Designing a minibinder against an Abi family protein

Our target is an Abi family protein from Enterobacterales.

Target sequence: MTIGCLYKIVNTIDFSYFKSLPSPQSKILDELAAEFGARDFKAWVNWIQRLRDIRNRCAHHSRLWNAKLAVPSGIANELIIDATQPNRPYLSIAVIQKMVKTLGMHDINMREALHSLFNSHRAAMLYLHDTGFPVHWENDPFWQ

Starting binder: SIFRAFAKYILKVLLSDDDDDDDEEELRAGINVFLALKSGDEEAFAGLSDDEEDLLYELEENN

Predicted complex (target, then binder):
């Protein structure tokens, strides 16, 4: 069992109760997801799991930058971004940015945080291709 | 709006919490309060826990 598999087991939140709710509650949960920029509640739940995957790997100094991660769902119309390596950190980090940007959380600057992280972990910069980050990703308006 | 403040609360919990064991409980509380607020259903409000009511009050006061 890889470290990534162990983290997935430990960090899975059980949303089964909320996923089984009937209308009108199911419609209200889709409205909650929309506040975060997600297509529907199922997509939002998936995005929360991707957020936790990233956070937990960072907190435990796991091999984040060359990791193969679960692929975010509900992306096609919601993120206009380079998704050529969807099982790498870039797309998972991108769903976090989408949620931050949609909520207008001005006290969180994901581009600046990522810059600081890369500067303090130079080894990650050497393996940038394995992270899924395109060259000059900072110039994409998605990160502004 | 109160609903957006709530979504911001939820995201901050997820981003700043180093202890994953509390995430599910805090997230459940936030979703339950969001459901109650949007529905306006008296039964949903009556079913909120003390912690969930405290969360609702705090966010309403700051919004």
């Amino acid at each position: 069992m890889t470290i990534g598999c162990l983290y997935k087991i430990v960090n899975t939140i059980d949303f089964s109760y909320f996923k089984s709710l009937p209308s009108p509650q199911s419609k209200i949960l889709d409205e909650l997801a929309a506040e975060f920029g997600a297509r529907d509640f199922k997509a939002w739940v998936n995005w929360i799991q991707r957020l936790r995957d990233i956070r937990n790997r960072c907190a435990h100094h796991s091999r984040l930058w060359n990791a193969k991660l679960a692929v975010p769902s509900g992306i096609a119309n919601e993120l206009i971004i380079d998704a050529t390596q969807p099982n790498r950190p870039y797309l998972s980090i991108a769903v976090i940015q989408k949620m931050v940007k949609t909520l207008g959380m001005h006290d969180i600057n994901m581009r600046e945080a990522l810059h600081s992280l890369f500067n303090s972990h130079r080894a990650a910069m050497l393996y940038l291709h394995d992270t899924g980050f395109p060259v000059h990703w900072e110039n994409d308006p998605f990160w502004q | 709006s109160i609903f957006r403040a709530f979504a911001k609360y939820i995201l901050k919990v997820l981003l700043s919490d180093d202890d994953d064991d509390d995430d599910e409980e805090e997230l459940r509380a936030g979703i339950n309060v969001f459901l109650a607020l949007k529905s306006g259903d008296e039964e949903a409000f009556a079913g909120l826990s003390d912690d969930e009511e405290d969360l609702l009050y705090e966010l309403e006061e700051n919004n």

Every structure and outcome here is a computer prediction, with nothing measured at the bench.

We begin by giving the binder alanine in place of Leu11, glutamate in place of Asp23 and leucine in place of Ile31. This mutant comes out behind in the prediction, so the starting design remains our baseline. There, Leu11 rests against the target's Phe36, Met99, Val100, Leu103 and Met105, Asp23 pairs with its Arg52 and Arg55, and Ile31 meets its Phe18 and Trp44. Alanine probably leaves a hydrophobic gap, but the model cannot place this mutant reliably.

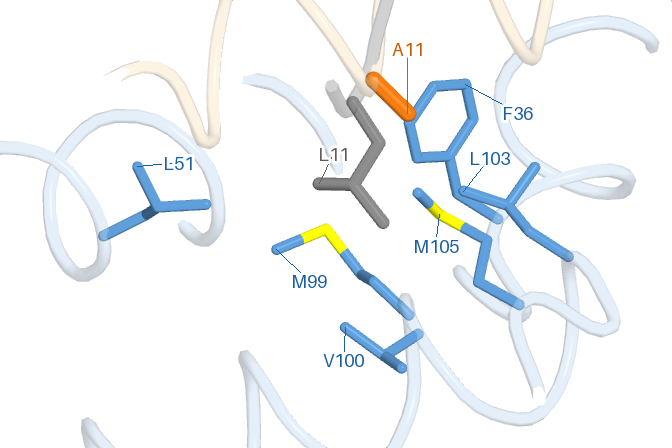
Alanine in place of Leu11 near target Phe36, Met99 and Leu103, with the old side chain gray, the new one orange and target residues blue. Throughout, dashed lines are the polar contacts of just the one model drawn; the discussion ignores those that don't recur across predictions.

Now take isoleucine in place of Leu35, on the binder's second helix. The modelled interface improves, and this becomes the baseline. Isoleucine keeps the contacts with target Phe18, Ile28 and Leu29 and gives up the one with Gln25. It branches closer to the backbone than leucine does, which may suit this hydrophobic patch better.

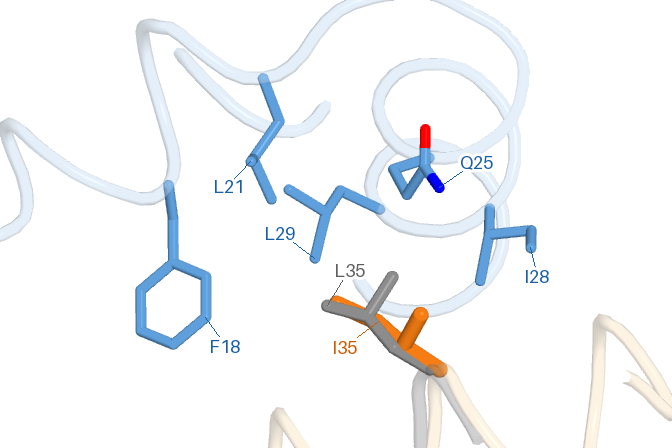
Isoleucine in place of Leu35, beside target Phe18, Gln25, Ile28 and Leu29.

On the first helix, we try tyrosine in place of Phe3, methionine in place of Leu11 and tyrosine in place of Lys12. Computed binding goes up, and all three are carried forward. Position 3 only grazes the target either way. Flexible Met11 occupies the same hydrophobic patch as leucine, though without touching target Val100. Tyr12 stays against target Met105 and exchanges a salt bridge to Asp107 for a hydrogen bond. We cannot say which substitution earns the gain.

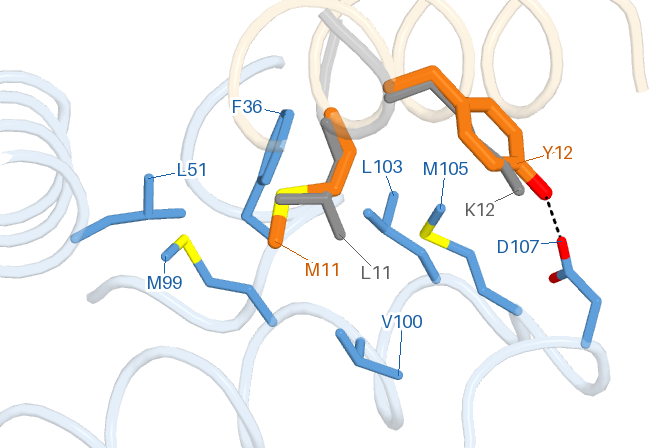
Methionine in place of Leu11 and tyrosine in place of Lys12, with target Phe36, Met105 and Asp107.

With aspartate in place of Glu24, the modelled interaction gets weaker. The shorter acid still touches target Ile13 and finds a salt bridge to Arg52, but loses a hydrogen bond to the backbone of Asp14. Binder Asn32 also leaves target Phe18. The new charge pair apparently fails to cover these losses, and we keep glutamate.

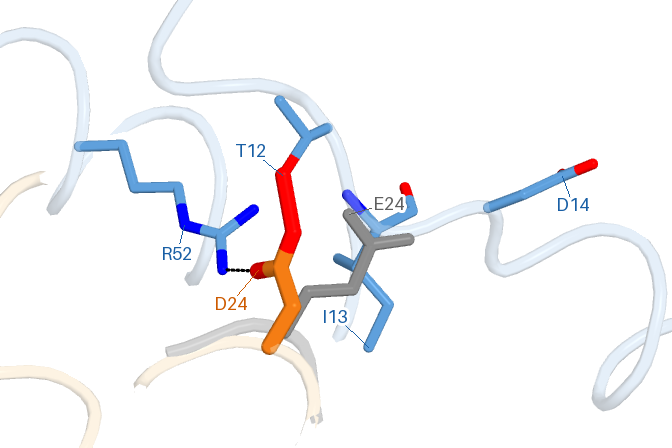
Aspartate in place of Glu24, near target Ile13, Asp14 and Arg52.

The next mutant has glutamate in place of Ser16, threonine in place of Ile31 and arginine in place of Lys38. It falls far behind in the prediction. Ser16's backbone hydrogen bond to target Arg55 disappears. Where Ile31 nestled against target Phe18, Leu32 and Trp44, the smaller, more polar threonine only brushes Leu29 and Leu32. Arg38 preserves lysine's contacts with target Ile28 and Glu31, but the binder as a whole moves, plausibly because it has lost a hydrophobic anchor.

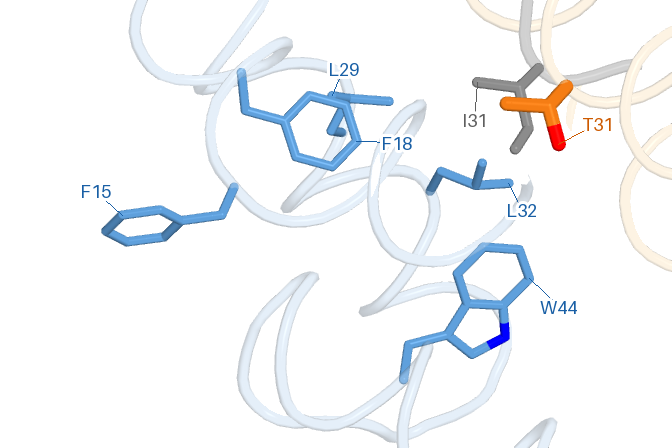
Threonine in place of Ile31, among target Phe18, Leu29, Leu32 and Trp44.

What about methionine in place of Arg28? Computed binding goes down, and the baseline stands. Both side chains lie against target Phe18, so the contacts offer no clear explanation. Arginine's positive charge may be useful beside that aromatic ring.

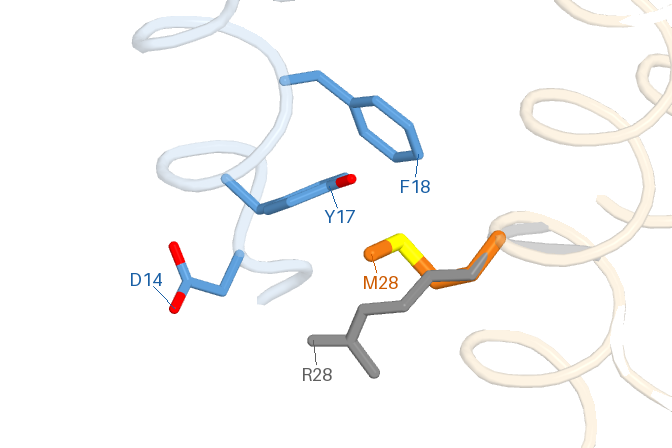
Methionine in place of Arg28, with target Asp14, Tyr17 and Phe18.

Next come tyrosine in place of Arg4, leucine in place of Ile35 and arginine in place of Lys38. The modelled interface deteriorates sharply. Arg4 made a salt bridge to target Glu35 and a hydrogen bond to the backbone of Thr102; tyrosine retains only the packing against Leu103. Leu35 undoes our earlier gain, while Arg38 keeps lysine's partners. The first two substitutions are therefore the likelier causes.

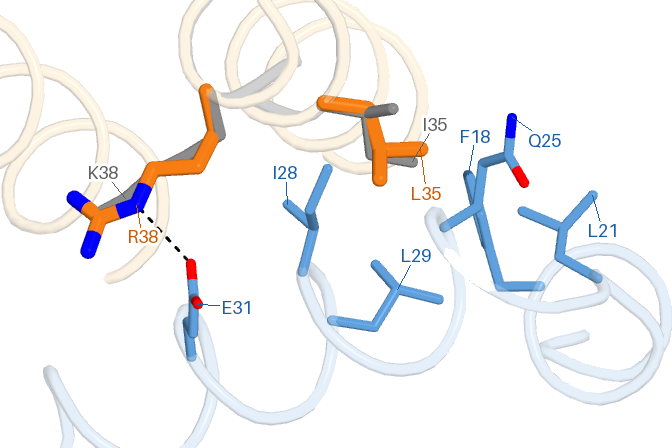
Leucine in place of Ile35 and arginine in place of Lys38, facing target Phe18, Ile28 and Glu31.

Over on the fourth helix, we put glutamate in place of Leu55. By the model, this mutant is much less likely to bind. Neither residue has a lasting contact with the target, so the interface does not account for the drop. Perhaps leucine supports the binder's own fold in a way that a charged residue cannot.

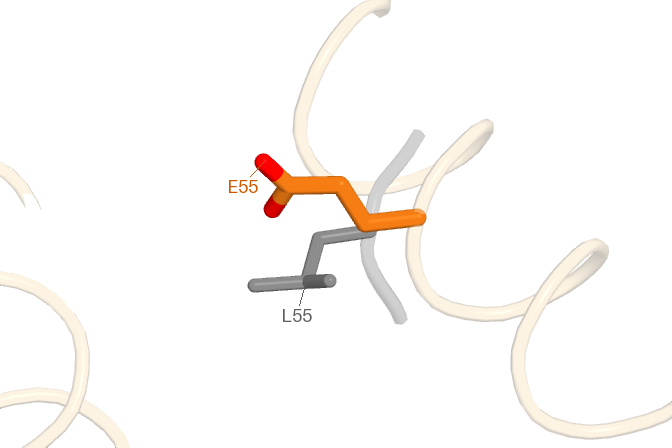
Glutamate in place of Leu55, with the old binder overlaid on the new pose and no target residue near enough to draw.

Consider leucine in place of Ala7, isoleucine in place of Leu27 and asparagine in place of Phe34. Computed binding drops steeply. In the baseline, Ala7 sits against target Glu35 and Phe36, Leu27 against Ile13 and Phe15, and Phe34 against Ile28, Leu32 and Glu35. Crowding at position 7 or removal of the ring at 34 could be responsible, though with no dependable structure for the mutant complex, both are conjecture.

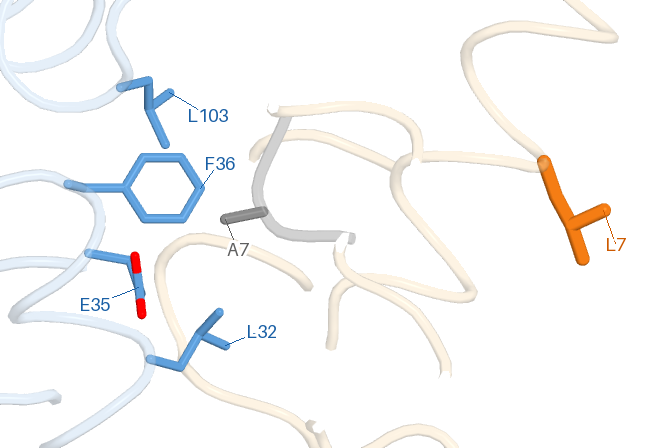
Leucine in place of Ala7, superimposed on the baseline's pose near target Glu35, Phe36 and Leu103.

Now we have tryptophan in place of Ile10 and asparagine in place of Tyr12. The modelled interaction gets much weaker. Tryptophan meets the same target residues as isoleucine, Leu32, Phe36 and Trp44, so its bulk brings no new partner. Asn12 loses the hydrogen bond to target Asp107 and scarcely reaches Met105. One side chain may be too large, the other too short, or both.

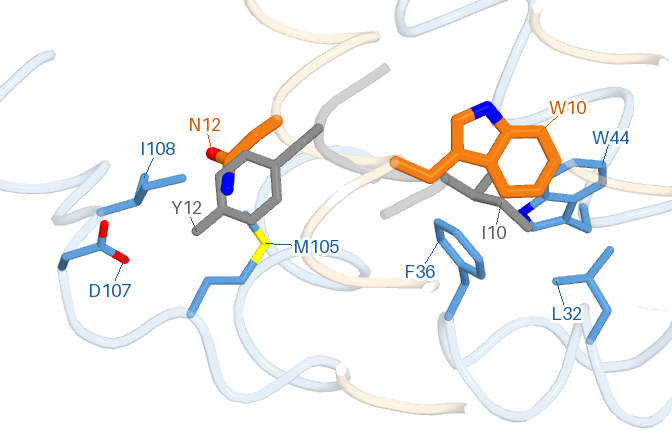
Tryptophan in place of Ile10 and asparagine in place of Tyr12, with target Phe36, Trp44, Met105 and Asp107.

Another mutant combines lysine in place of Ala7, leucine in place of Ile10 and arginine in place of Lys38. The prediction puts it behind the baseline. Lys7 forms a salt bridge to target Glu35, but binder Arg4 loses its own bridge to that residue, along with its hold on Thr102 and Leu103. It looks as though the two positive side chains compete for a partner. Leu10 also lets go of target Trp44, while the contacts at 38 are unchanged.

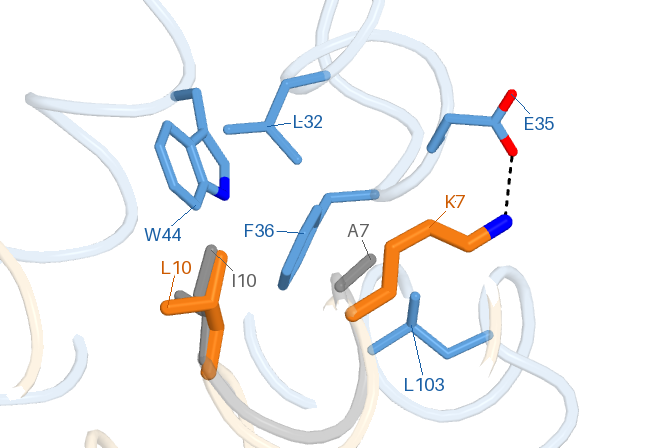
Lysine in place of Ala7 and leucine in place of Ile10, near target Glu35, Phe36 and Trp44.

With tyrosine in place of Met11 and methionine in place of Lys38, the modelled interface deteriorates badly. No trustworthy arrangement emerges, so we reason from the baseline. A rigid ring with a hydroxyl may fit poorly where Met11 lay among the target's hydrophobic residues, and neutral Met38 cannot reproduce lysine's salt bridge to target Glu31.

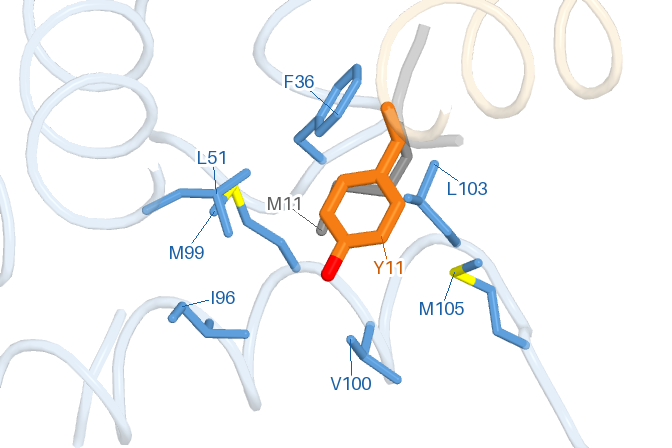
Tyrosine in place of Met11, with target Phe36, Met99, Leu103 and Met105.

We turn to valine in place of Arg4, phenylalanine in place of Leu15 and alanine in place of Glu24. This mutant is far less likely to bind, by the model. Phe15 does settle against target Met1, Leu6 and Leu51, whereas leucine made only glancing contacts. But Val4 loses the polar links to target Glu35 and Thr102, Ala24 loses the one to Asp14, and the binder changes position. The added packing seems a poor exchange.

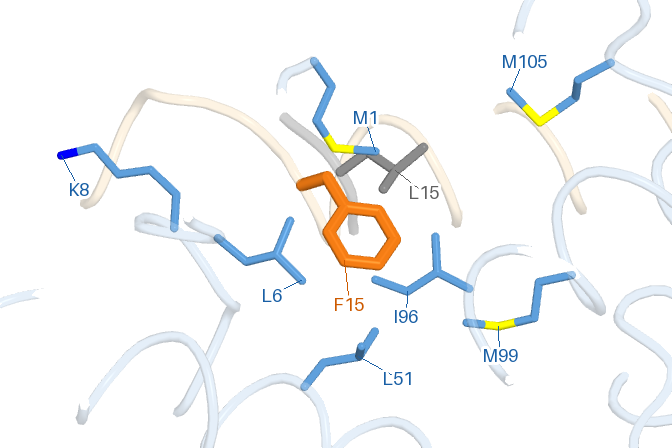
Phenylalanine in place of Leu15, beside target Met1, Leu6 and Leu51.

Then we try glycine in place of Tyr3, aspartate in place of Glu24 and arginine in place of Ile31. Computed binding goes down a long way, and the binder's placement becomes uncertain. Each substitution is suspect: glycine can loosen a helix, Asp24 has already lost on its own, and arginine brings a charge to the hydrophobic surface of target Phe18, Leu32 and Trp44.

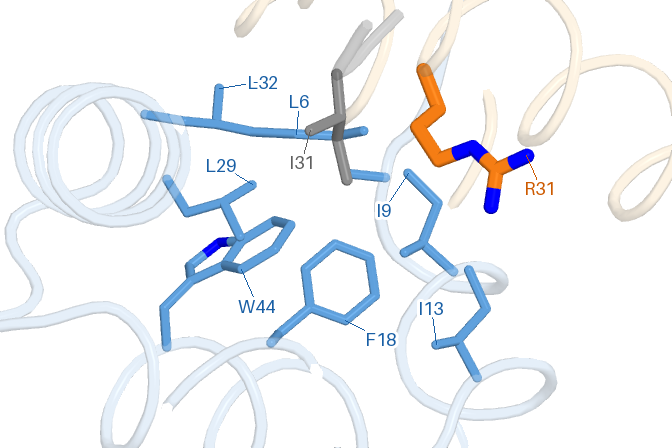
Arginine in place of Ile31, with target Phe18, Leu32 and Trp44.

Here is glutamate in place of Asp21, tyrosine in place of Phe34 and glutamine in place of Asn62. The mutant comes out ahead in the prediction and becomes our baseline. Tyr34 preserves the ring's packing against target Ile28, Leu32 and Glu35 while adding a hydrogen bond to Glu35. Binder Arg4 also gains one to the backbone of target Leu103. Positions 21 and 62 make no persistent contact, so tyrosine is the likeliest contributor, although it is not tested alone.

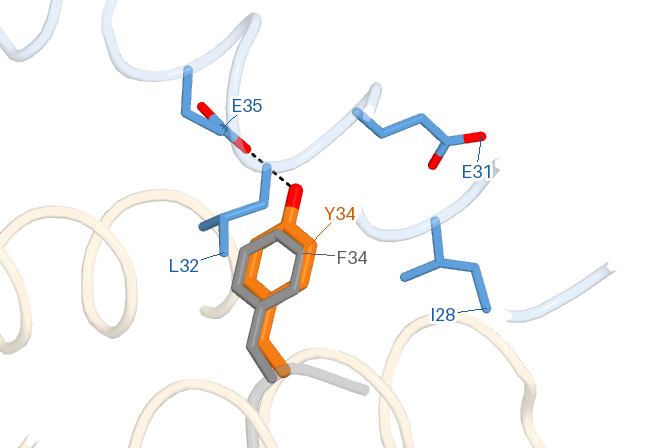
Tyrosine in place of Phe34, beside target Ile28, Leu32 and Glu35.

To that design we add methionine in place of Leu14, alanine in place of Leu15 and leucine in place of Ile35. The modelled interaction weakens greatly. Met14 extends beyond target Ile48 to Ile13 and Arg52, position 15 remains marginal, and Leu35 regains target Gln25. These contacts do little to explain so large a fall, though we have already seen leucine trail isoleucine at 35.

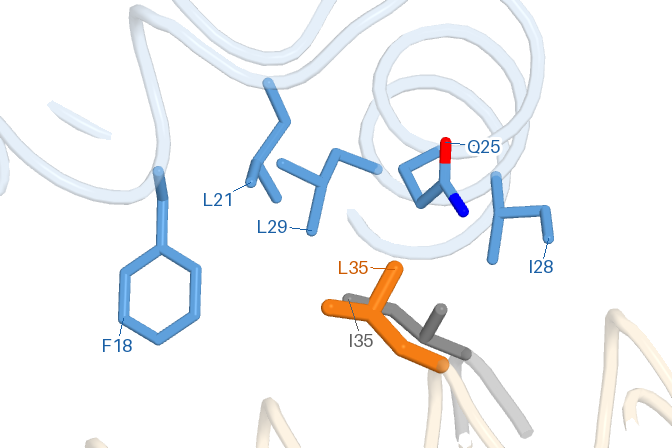
Leucine in place of Ile35, near target Phe18, Gln25, Ile28 and Leu29.

Now take glutamate in place of Asp18 and isoleucine in place of Leu27. This mutant is more likely to bind, by the model, and both substitutions join the baseline. Glu18, in a loop, just reaches target Arg55, and Ile27 keeps target Phe15 while releasing Ile13. The benefit may be indirect: binder Met11 now meets target Leu51, binder Ile31 meets target Phe15, and the backbone of binder Leu14 hydrogen bonds to target Arg55.

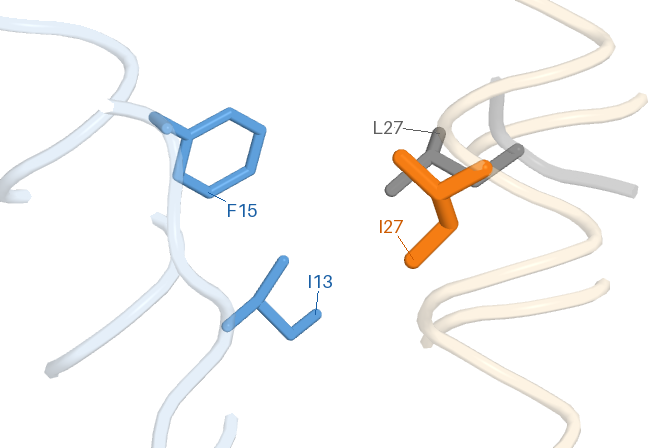
Isoleucine in place of Leu27, with target Ile13 and Phe15.

Next we combine aspartate in place of Glu24, glutamate in place of Asn32 and methionine in place of Gly47. Computed binding falls heavily. Asp24 gains links to target Arg52 and the backbone of Ile13, but binder Asp23 loses its bridge to Arg52. Glu32 still lies against target Phe18. Position 47 has no stable target contact, so any effect there may run through the binder's fold.

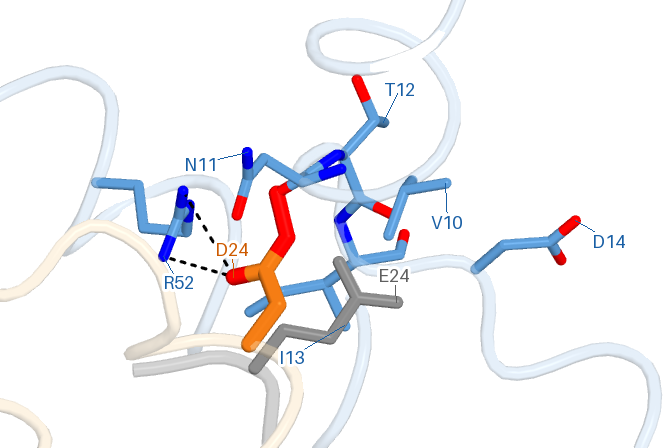
Aspartate in place of Glu24, with target Thr12, Ile13, Asp14 and Arg52.

And aspartate in place of Glu24 alone, on this baseline? The modelled interface deteriorates, so glutamate stays. Again Asp24 pairs with target Arg52 while binder Asp23 loses it, suggesting competition, and binder Ile31 and Asn32 part from target Phe15 and Phe18 respectively. The setback is smaller than the previous one, which implies that Glu32, Met47 or both added to that loss.

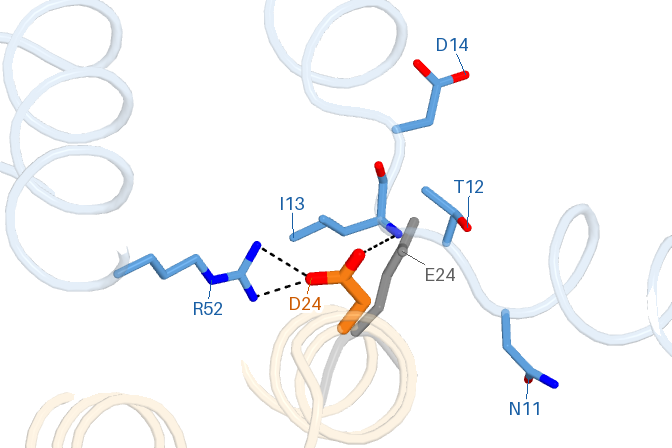
Aspartate in place of Glu24, beside target Thr12, Ile13 and Arg52.

The best design therefore carries Tyr3, Met11, Tyr12, Glu18, Glu21, Ile27, Tyr34, Ile35 and Gln62. It comes out far ahead of the start in the prediction, and the model is confident of its interface.

Final binder: SIYRAFAKYIMYVLLSDEDDEDDEEEIRAGINVYIALKSGDEEAFAGLSDDEEDLLYELEEQN

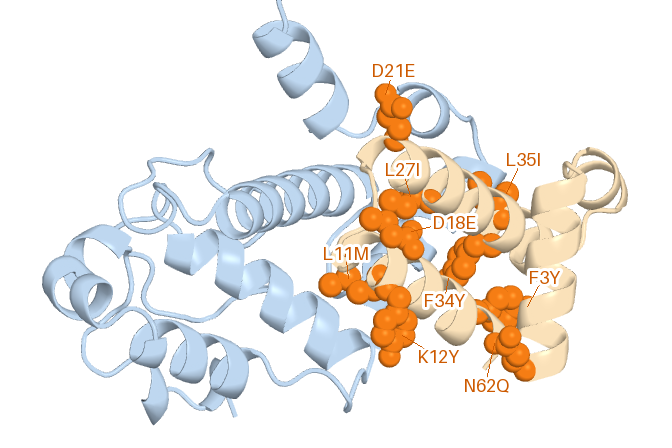
The whole final complex, with the target pale blue, the binder pale orange and side chains that differ from the start as orange spheres.

So what does this target want? The predictions favor a closely fitted hydrophobic face across two binder helices. On the first, small Ala7 and the nonpolar Ile10, Met11 and Leu14 cover the target around Phe36, Trp44, Leu51 and Met105. On the second, isoleucines at 27, 31 and 35 cover its Phe15, Phe18, Ile28 and Leu32. Tyrosines at 12 and 34 combine packing with hydrogen bonds to the target's acids. Around that face, the favored design sets Arg4 and Lys38 against target Glu35 and Glu31, and Asp20 and Asp23 against the target's basic patch at Arg52 and Arg55, while keeping Arg28 and the longer acid at 24.

The predictions disfavor aspartate at 24, methionine at 28, leucine at 35 and glutamate at 55, even though that last position lies outside the interface. Less certainly, because the substitutions came in groups, they argue against removing Arg4, enlarging Ala7, putting alanine or tyrosine at 11, or making position 31 polar. And they give little reward for a new salt bridge that takes its partner from an existing one.